What each swap does: a 67-residue minibinder on an Mce-associated membrane protein

The target is an Mce-associated membrane protein from Nocardioides, and the sequence shown may be one domain of it.

Target sequence: MTLLLALACVGTGLLARTAVEASTREDRRQDALEVAEQAAAAILSYDHARLDEDVEAARAFLTPSFAREYAEYTGSTVEPRARRYRAVLTTEVLASGLETIEGEEATVLLYLNQTTRSSQLVAPRLDVSTVEIRLVWTDGQWLVAGVEPI

Starting minibinder: VSEFKRRKKEERRQMLREFAEEHGGIDEDALDNEEVQVKLYNFLLKKGGVNPFLFLFYLYFRRRRRR

Modelled complex:
């Protein structure tokens, strides 16, 4: 066997490994965006008539510690206002982008369309918002560890 | 991007200053008070430009980080 054939085999093997690694990184990037988009819509949407269900569905996207804080927040802050004003907040993702992805952490920037309906309003009110979502890789999946309005 | 985030932080601080001016100078720690939050919610709903629920979210989790 010639040396040239051995070098070609090694070179082909290195290229194949590099291509697999790039594909895996791209899959994790896309997964982070998808999780962030679904989580943003779930975390930041509330319906006074379905609040317990909405909160429970949102908690599935969250780390255990953030899920506890989120439940406390919704019970103490969201529920009184949503019940008093029969409020419905609907959040739709307009655009998202990966800010960083390093190791087991990722940060996604999202532009949101938020529609508020309430007994205080004669018509739904539309707000465009921006949030940053921090994700951590846990047990083979991205979970939301934090949300920061911008 | 960092200029965008800085500008948004300035806008939030300005909104809190405007609220405080209309309500007699509200101390930042008083923002955790339920009666103050009701007034703030209604102020934000009237003012526009920022979603009231999202702003209350920001305040709640900002306080948690400060412990």
């Amino acid at each position: 066997m010639t040396l040239l054939l051995a070098l070609a085999c090694v070179g082909t093997g290195l290229l194949a490994r590099t291509a697999v690694e790039a594909s895996t990184r791209e899959d994790r990037r896309q997964d982070a965006l998808e999780v962030a988009e679904q989580a943003a819509a779930a975390i930041l949407s509330y319906d006074h008539a379905r609040l317990d269900e909405d909160v429970e569905a949102a908690r599935a996207f969250l780390t255990p510690s953030f899920a506890r804080e989120y439940a406390e927040y919704t019970g103490s802050t969201v529920e009184p206002r949503a019940r008093r004003y029969r409020a419905v907040l609907t959040t739709e993702v307009l655009a998202s982008g990966l800010e960083t992805i390093e190791g087991e952490e990722a940060t996604v920037l999202l532009y949101l369309n938020q529609t508020t309906r309430s007994s205080q309003l004669v018509a739904p009110r539309l707000d465009v918002s921006t949030v940053e979502i921090r994700l951590v890789w846990t047990d083979g999946q991205w979970l939301v560890a934090g949300v920061e309005p911008i | 991007v960092s200029e965008f985030k800085r500008r948004k932080k300035e806008e939030r601080r300005q909104m809190l200053r405007e609220f405080a001016e209309e309500h007699g100078g509200i101390d930042e720690d008083a923002l955790d008070n339920e009666e103050v939050q009701v007034k703030l919610y209604n102020f934000l709903l009237k003012k526009g430009g920022v979603n009231p629920f999202l702003f209350l979210f920001y305040l709640y989790f900002r306080r948690r980080r400060r412990r």

Every structure and every binding outcome in this talk is computed by a model, and none of it has been measured in an experiment.

The first variant is K5N+L56M. The model suggests that this pair leaves affinity for the target about where it was, so the starting design stays the running best. Binder Lys5, in helix 1, forms salt bridges with target Glu99 and Glu132 and rests against Ile150. Asn5 keeps only the Ile150 contact. In helix 4, Met56 touches target Thr77 just as Leu56 does. Perhaps those salt bridges add little here, since losing them costs nothing visible.

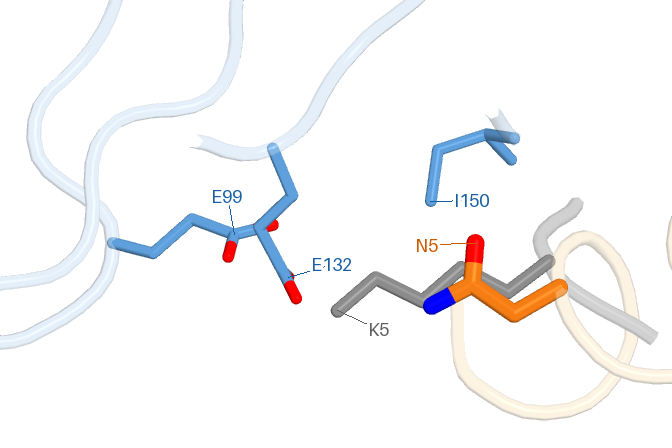
Close-up of K5N, with the old side chain in gray, the new one in orange and target residues Glu99, Glu132 and Ile150 in blue. Throughout, dashed lines are the polar contacts of just the one model drawn; the description keeps to bonds found in a majority of the models.

Next comes F4T+F57L. This double mutation is predicted to compromise affinity for the target, and it is set aside. Phe4, in helix 1, sits against target Thr130 and Ile150, and Thr4 keeps only a faint touch on Ile150. Phe57, in helix 4, lies among target Leu44, Tyr73, Val147 and Pro149, while Leu57 holds on to Tyr73 alone. Both swaps shrink an aromatic side chain, and the lost greasy contact is a likely reason, though the pair can't be split.

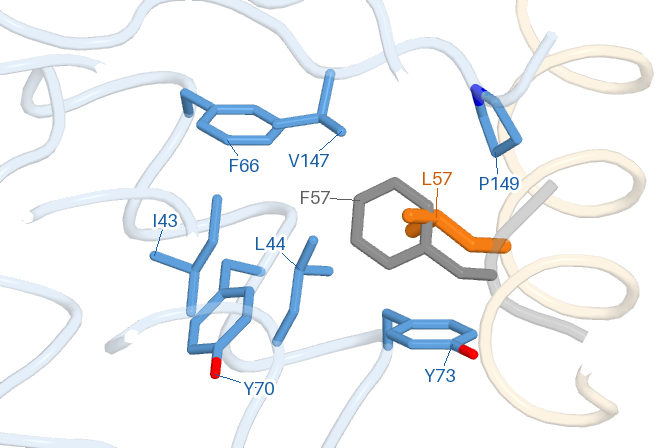
Close-up of F57L, with target residues including Leu44, Tyr73, Val147 and Pro149.

The next variant is V38D+R62I. Predicted affinity after this pair stands above that of the running best, so both swaps are carried forward. Val38, in helix 3, only grazes target Arg81 and Tyr85. Asp38 forms salt bridges with Arg81 and Arg84, a hydrogen bond with Tyr85, and closer packing on Arg81 and Tyr85. In helix 4, Arg62 has no steady contact, whereas Ile62 rests on target Glu148. A negative charge facing two arginines is the plainest explanation, but Ile62 may share the credit.

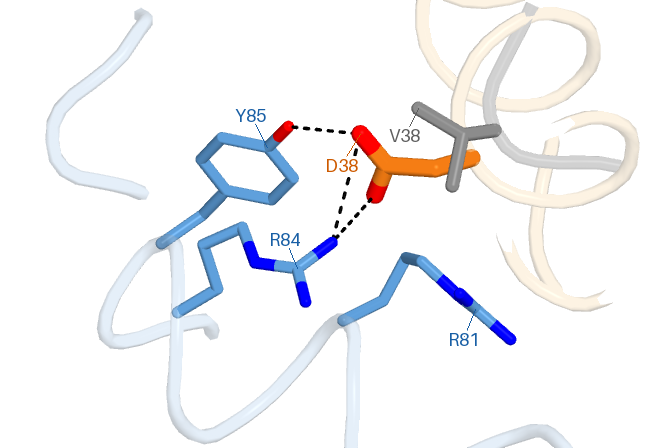
Close-up of V38D, with target residues Arg81, Arg84 and Tyr85.

On that new background we try R12F+N42E+L45A+I62G. In terms of predicted binding, this set is a large step backward from the running best, and it is dropped. Phe12, in helix 1, packs against target Pro149 and Ile150, where Arg12 also hydrogen-bonds to their backbone. Glu42, in helix 3, keeps a hydrogen bond to Tyr85 but gives up the one to Gln120. Ala45 loses Leu45's contacts with Gln120 and Leu121, and Gly62 touches nothing. Cutting two greasy side chains down to almost nothing may account for much of the drop.

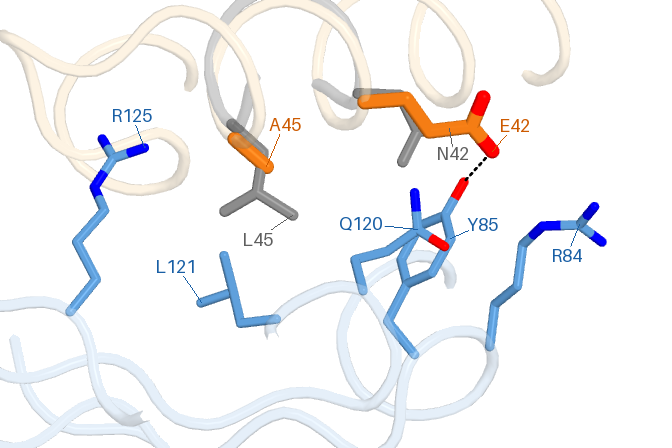
Close-up of N42E and L45A, with target residues Arg84, Tyr85, Gln120, Leu121 and Arg125.

The next variant is D38W+L45W+F53I+I62N. The model suggests that these four leave affinity for the target lower than before, and the running best stands. Trp38 covers Pro80, Arg81, Arg84 and Tyr85 but has no charge to pair with the arginines. Trp45 actually gains contacts, with Thr116 and Arg125. Ile53, in helix 4, loses Phe53's contacts with Val78, Arg81 and Ala87, and Asn62 barely reaches Glu148. The lost charge at position 38 is one plausible cause among several.

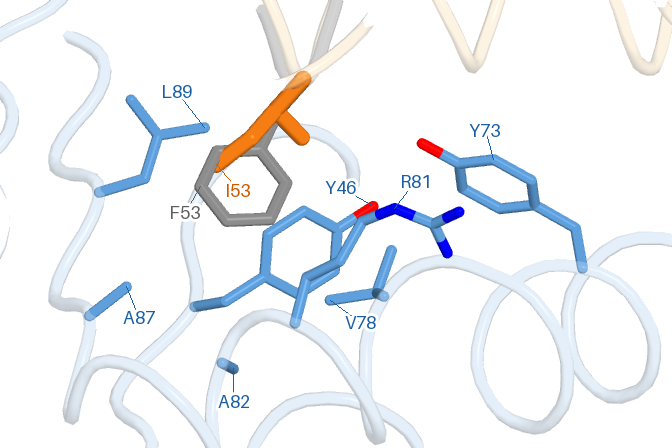
Close-up of F53I, with target residues including Tyr46, Val78, Arg81, Ala87 and Leu89.

Now consider N51D+L54I+F57Q+Y58F. This combination is predicted to compromise affinity for the target badly, and it goes no further. Asn51, in the loop before helix 4, hydrogen-bonds to target Thr116 and Asp127; Asp51 loses both. Gln57 keeps Tyr73 but leaves Leu44, Val147 and Pro149. Ile54 trades Val131 for Gln114, and Phe58 only brushes Pro149, which Tyr58 packs against. Asp51 would put a negative charge near the negative Asp127, which probably hurts.

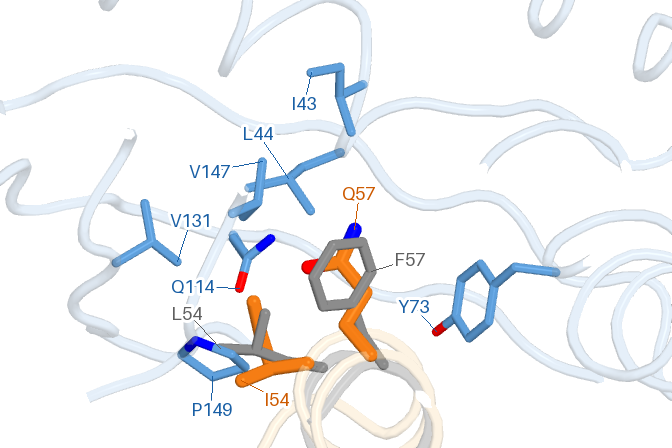
Close-up of F57Q and L54I, with target residues including Leu44, Tyr73, Gln114, Val131, Val147 and Pro149.

The next variant is E34N+G48F+N51Q+F57K. Predicted affinity after these swaps stands far below that of the running best, so none is kept. Asn34, in helix 3, replaces Glu34's salt bridges to Arg81 and Arg84 with hydrogen bonds to Arg81. Phe48, in the loop, finds no steady partner. Gln51 keeps Thr116 but loses Asp127. Lys57 still lies along Tyr73, Val147 and Pro149 but no longer meets Leu44. A charged side chain in a mostly greasy spot is a likely part of the trouble.

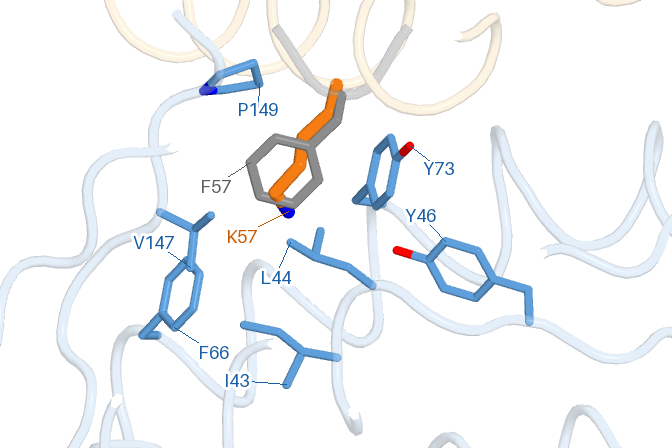
Close-up of F57K, with target residues including Leu44, Tyr73, Val147 and Pro149.

E34N returns in a smaller variant, E34N+G48P. In terms of predicted binding, this pair is neither a clear gain nor a clear loss relative to the running best, which stays as it is. Asn34 again swaps the salt bridges for hydrogen bonds to Arg81, one of them through its own backbone. Pro48 grazes Arg125 much as Gly48 does, and neighboring Lys47 picks up a backbone hydrogen bond to Arg125. With Asp38 still facing the arginines, the charge at 34 may be dispensable.

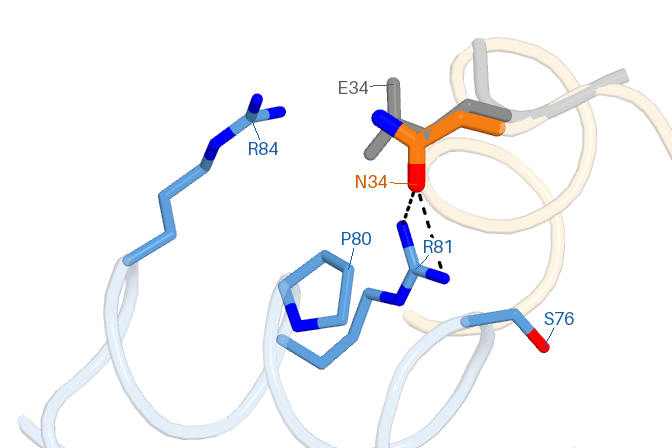
Close-up of E34N, with target residues Ser76, Pro80, Arg81 and Arg84.

Next is Y41R+G49A. The model suggests that this pair leaves affinity for the target far lower than before, and the running best is unchanged. Tyr41, in helix 3, lies against target Arg81 and Tyr85, and Gly49, in the loop, just grazes Asp127. The model can't place this variant on the target with any confidence, so its new contacts can't be read. Arg41 would bring positive charge toward Arg81, and that repulsion is a reasonable suspect, although G49A is there too.

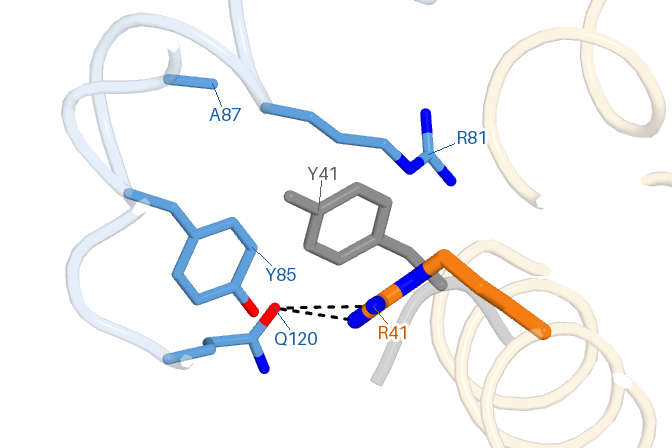
Close-up of Y41R, with target residues Arg81, Tyr85, Ala87 and Gln120.

The next variant is R12F+Q37L+Y41F+G48P. Taken together, these swaps are predicted to compromise affinity for the target, and they are not adopted. Phe12 again packs on Pro149 and Ile150 without Arg12's hydrogen bonds. Leu37, in helix 3, touches Arg81 but can't hydrogen-bond to it as Gln37 does. Phe41 keeps Tyr41's contacts with Arg81 and Tyr85, and Pro48 still only grazes Arg125. The missing polar group at position 37 may matter, but the contacts don't settle it.

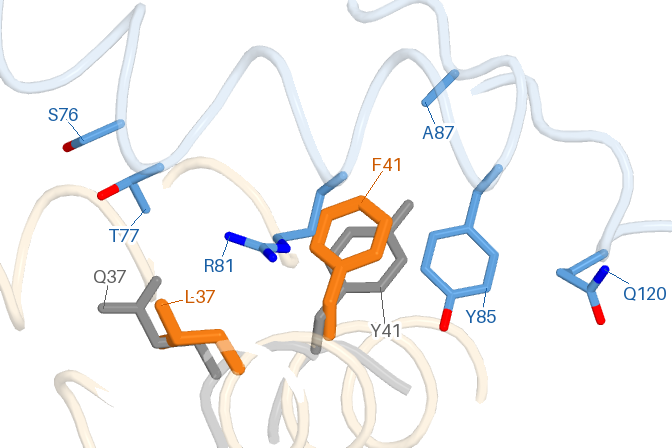
Close-up of Y41F and Q37L, with target residues including Thr77, Arg81, Tyr85 and Gln120.

Now F4M+A30E+E34N+N42E. Predicted affinity after this set stands above that of the running best, so all four swaps are carried forward. Met4 keeps Ile150 and lets go of Thr130. Glu30, in helix 2, touches nothing on the target, and neither did Ala30. Asn34 makes its familiar hydrogen bonds to Arg81. Glu42 keeps the hydrogen bond to Tyr85, packs against it, and loses Gln120. Lys5 also gains a salt bridge with Glu148. The contacts don't single out a cause, and N42E has already appeared in a losing set.

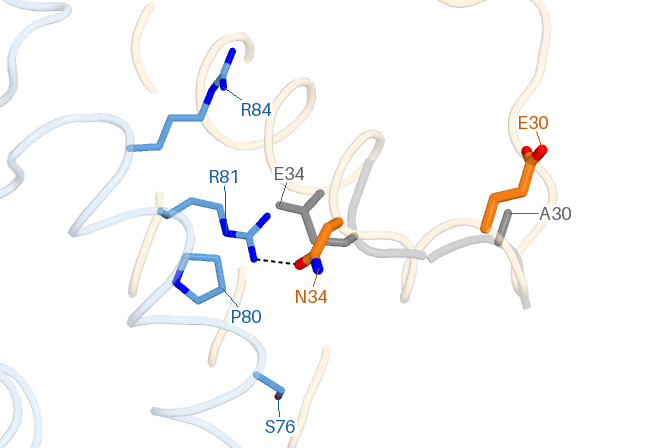
Close-up of E34N and A30E, with target residues Ser76, Pro80, Arg81 and Arg84.

On this new background, the next variant is N51A+F53L+Y58W+F61H. In terms of predicted binding, it is a step backward from the running best, which remains in place. Ala51 loses the hydrogen bonds to Thr116 and Asp127. Leu53 keeps Leu89 but gives up Tyr46, Val78, Arg81 and Ala87. Trp58 holds Pro149 as Tyr58 does. In helix 4, Phe61 packs on Phe66, Glu69 and Tyr73, while His61 barely reaches Glu69. Smaller or more polar side chains in place of two phenylalanines probably cost greasy contact.

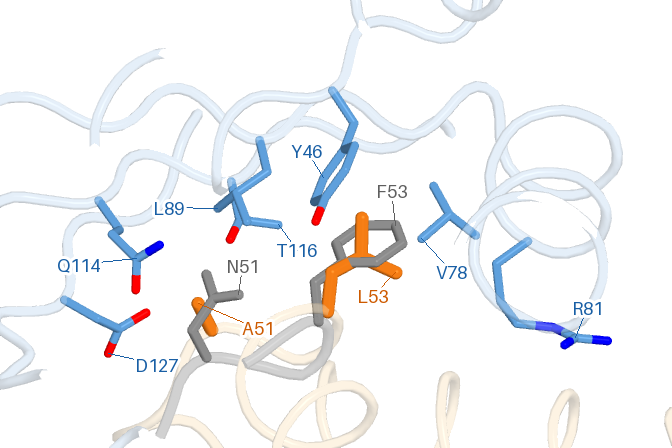
Close-up of F53L and N51A, with target residues including Tyr46, Val78, Leu89, Thr116 and Asp127.

The next variant is R12F+R17E+D32E+R66E. The model suggests that this set leaves affinity for the target higher than before, so it becomes the running best. Phe12 packs on Pro149, where Arg12 hydrogen-bonds to the backbone of Ile150. Positions 17, 32 and 66 have no steady target contact before or after. Val1, at the chain's start, now reaches Glu99 and Leu109. A greasy ring suits a proline, but R12F also sat in two losing sets, so its own share stays uncertain.

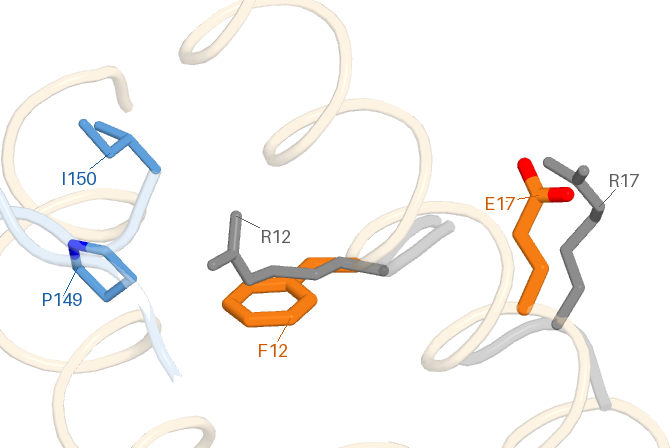
Close-up of R12F and R17E, with target residues Pro149 and Ile150.

Next we have M4V+K5M+Q37W+D38N. This set is predicted to compromise affinity for the target severely, and it is rejected. Val4 loses Met4's contact with Ile150. Met5 still packs on Glu148 and Ile150 but can't form Lys5's salt bridges with Glu132 and Glu148. Trp37 adds Thr77 and loses the hydrogen bond to Arg81. Asn38 hydrogen-bonds to Arg81, but the salt bridges to Arg81 and Arg84 are gone. Removing charge at both 5 and 38 is a likely contributor.

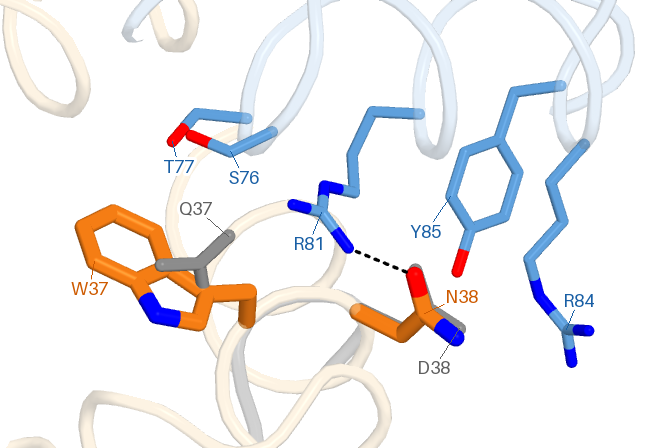
Close-up of D38N and Q37W, with target residues Ser76, Thr77, Arg81, Arg84 and Tyr85.

The next variant is V1R+Y41Q+L45W+R65N. Predicted affinity after these swaps stands below that of the running best, so they are left behind. Arg1 only grazes Glu99 and loses Leu109. Gln41 keeps Arg81 but gives up Tyr85 and the hydrogen bond to Ser118. Trp45 gains Thr116 and Arg125, as it did earlier, again without a better outcome overall. Asn65, in helix 4, loses Arg65's salt bridge with Glu69. The lost aromatic ring at 41 may be part of the reason.

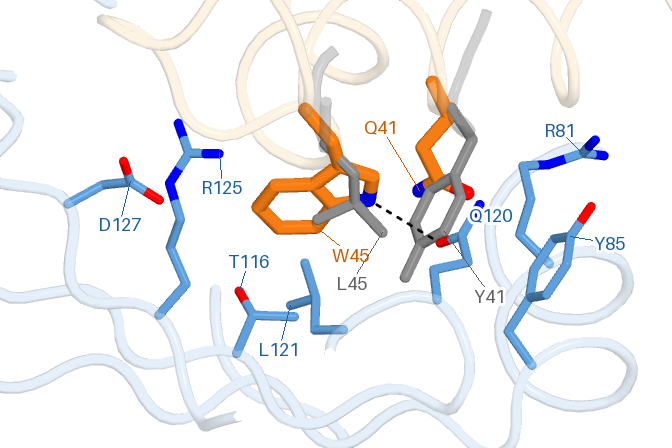
Close-up of L45W and Y41Q, with target residues including Arg81, Tyr85, Thr116, Gln120, Leu121 and Arg125.

Then comes M4Y+D38Q+L45Y+V50Q. In terms of predicted binding, this is a large step backward from the running best, and nothing is kept. Tyr4 still meets Ile150. Tyr45 keeps Leu45's contacts and adds a hydrogen bond to the backbone of Gln120. Gln50, in the loop, keeps the backbone hydrogen bond to Arg125. Gln38, however, packs only on Arg84, with no salt bridge and no contact with Tyr85. The missing negative charge at 38 is the clearest loss.

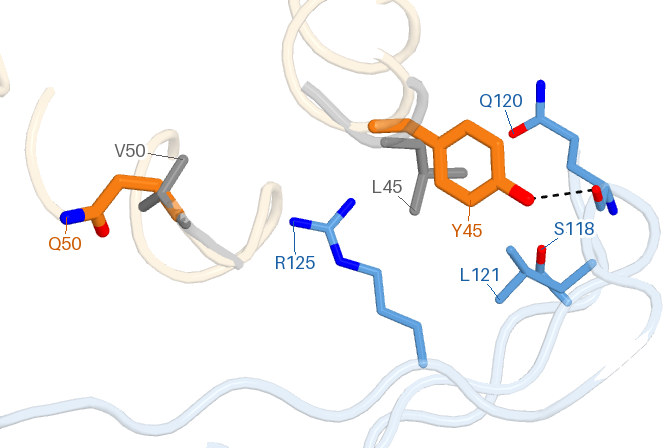
Close-up of L45Y and V50Q, with target residues Ser118, Gln120, Leu121 and Arg125.

The next variant is V1I+K9F+Q37A+D38Q. The model suggests that these four leave affinity for the target far lower than before, and the running best holds. Ile1 keeps Glu99 and Leu109. Phe9, in helix 1, touches nothing, as Lys9 did. Ala37 barely reaches Arg81 and loses Gln37's hydrogen bond. Gln38 packs on Arg81 and Arg84 without a salt bridge. Weaker polar and charged contact with the arginines probably explains much of this.

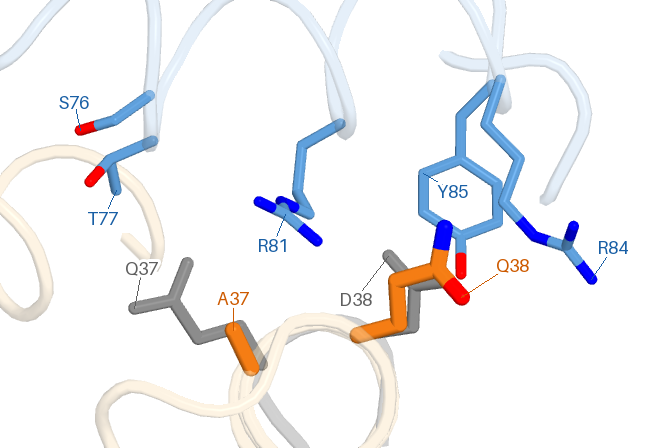
Close-up of D38Q and Q37A, with target residues Ser76, Thr77, Arg81, Arg84 and Tyr85.

So the overall best is the design that took up R12F+R17E+D32E+R66E, on top of V38D+R62I and F4M+A30E+E34N+N42E. Its predicted affinity is far above that of the starting design, and the model places it on the target with confidence.

Final design: VSEMKRRKKEEFRQMLEEFAEEHGGIDEDELENNEVQDKLYEFLLKKGGVNPFLFLFYLYFIRRRER

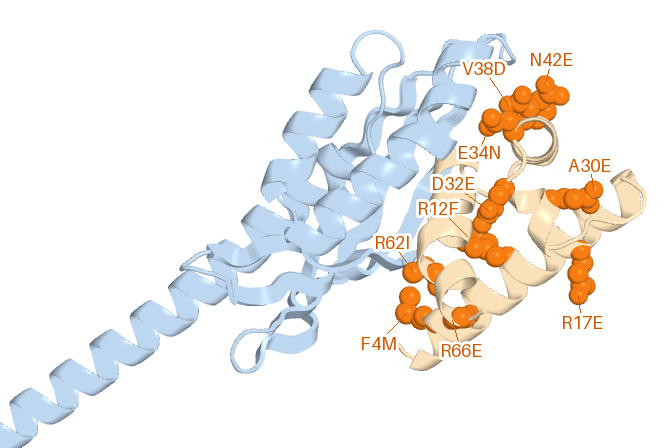
The whole final complex, with the target in pale blue, the binder in pale orange and the side chains that differ from the start as orange spheres.

What does this target want from a binder? The predictions favor a negative side chain facing Arg81 and Arg84. Asp38 arrives in a winning pair, and every set that replaces it with Trp, Asn or Gln does worse. Beside it, they favor Gln37, which hydrogen-bonds to Arg81, and an aromatic Tyr41. Position 34 is more forgiving: Asn serves there in the best design.

In helix 4, the predictions favor large aromatics. Phe57 sits against Leu44, Tyr73 and Val147, Phe53 reaches from Tyr46 to Leu89, and Phe61 meets Phe66 and Tyr73. Every set that makes one of them smaller, polar or charged loses ground. In the loop, Asn51 pairs with Thr116 and Asp127, and Asp, Gln and Ala all appear there only in losing sets. Leu45 looks well suited to Gln120 and Leu121, since neither a smaller side chain nor a bigger ring there comes with a gain.

Near Pro149 and Ile150, greasy side chains such as Met4 and Phe12 belong to the best design, though Phe12 has a mixed history. Lys5 can pair with the target's glutamates, yet losing that charge looked harmless in one early variant.

What to avoid, then, is positive charge close to Arg81, a charged or shrunken side chain where helix 4 needs a ring, and the loss of Asn51's hydrogen bonds. Most of these swaps were tried in company, so treat each lesson as a strong hint about a position, not as a verdict on a single residue.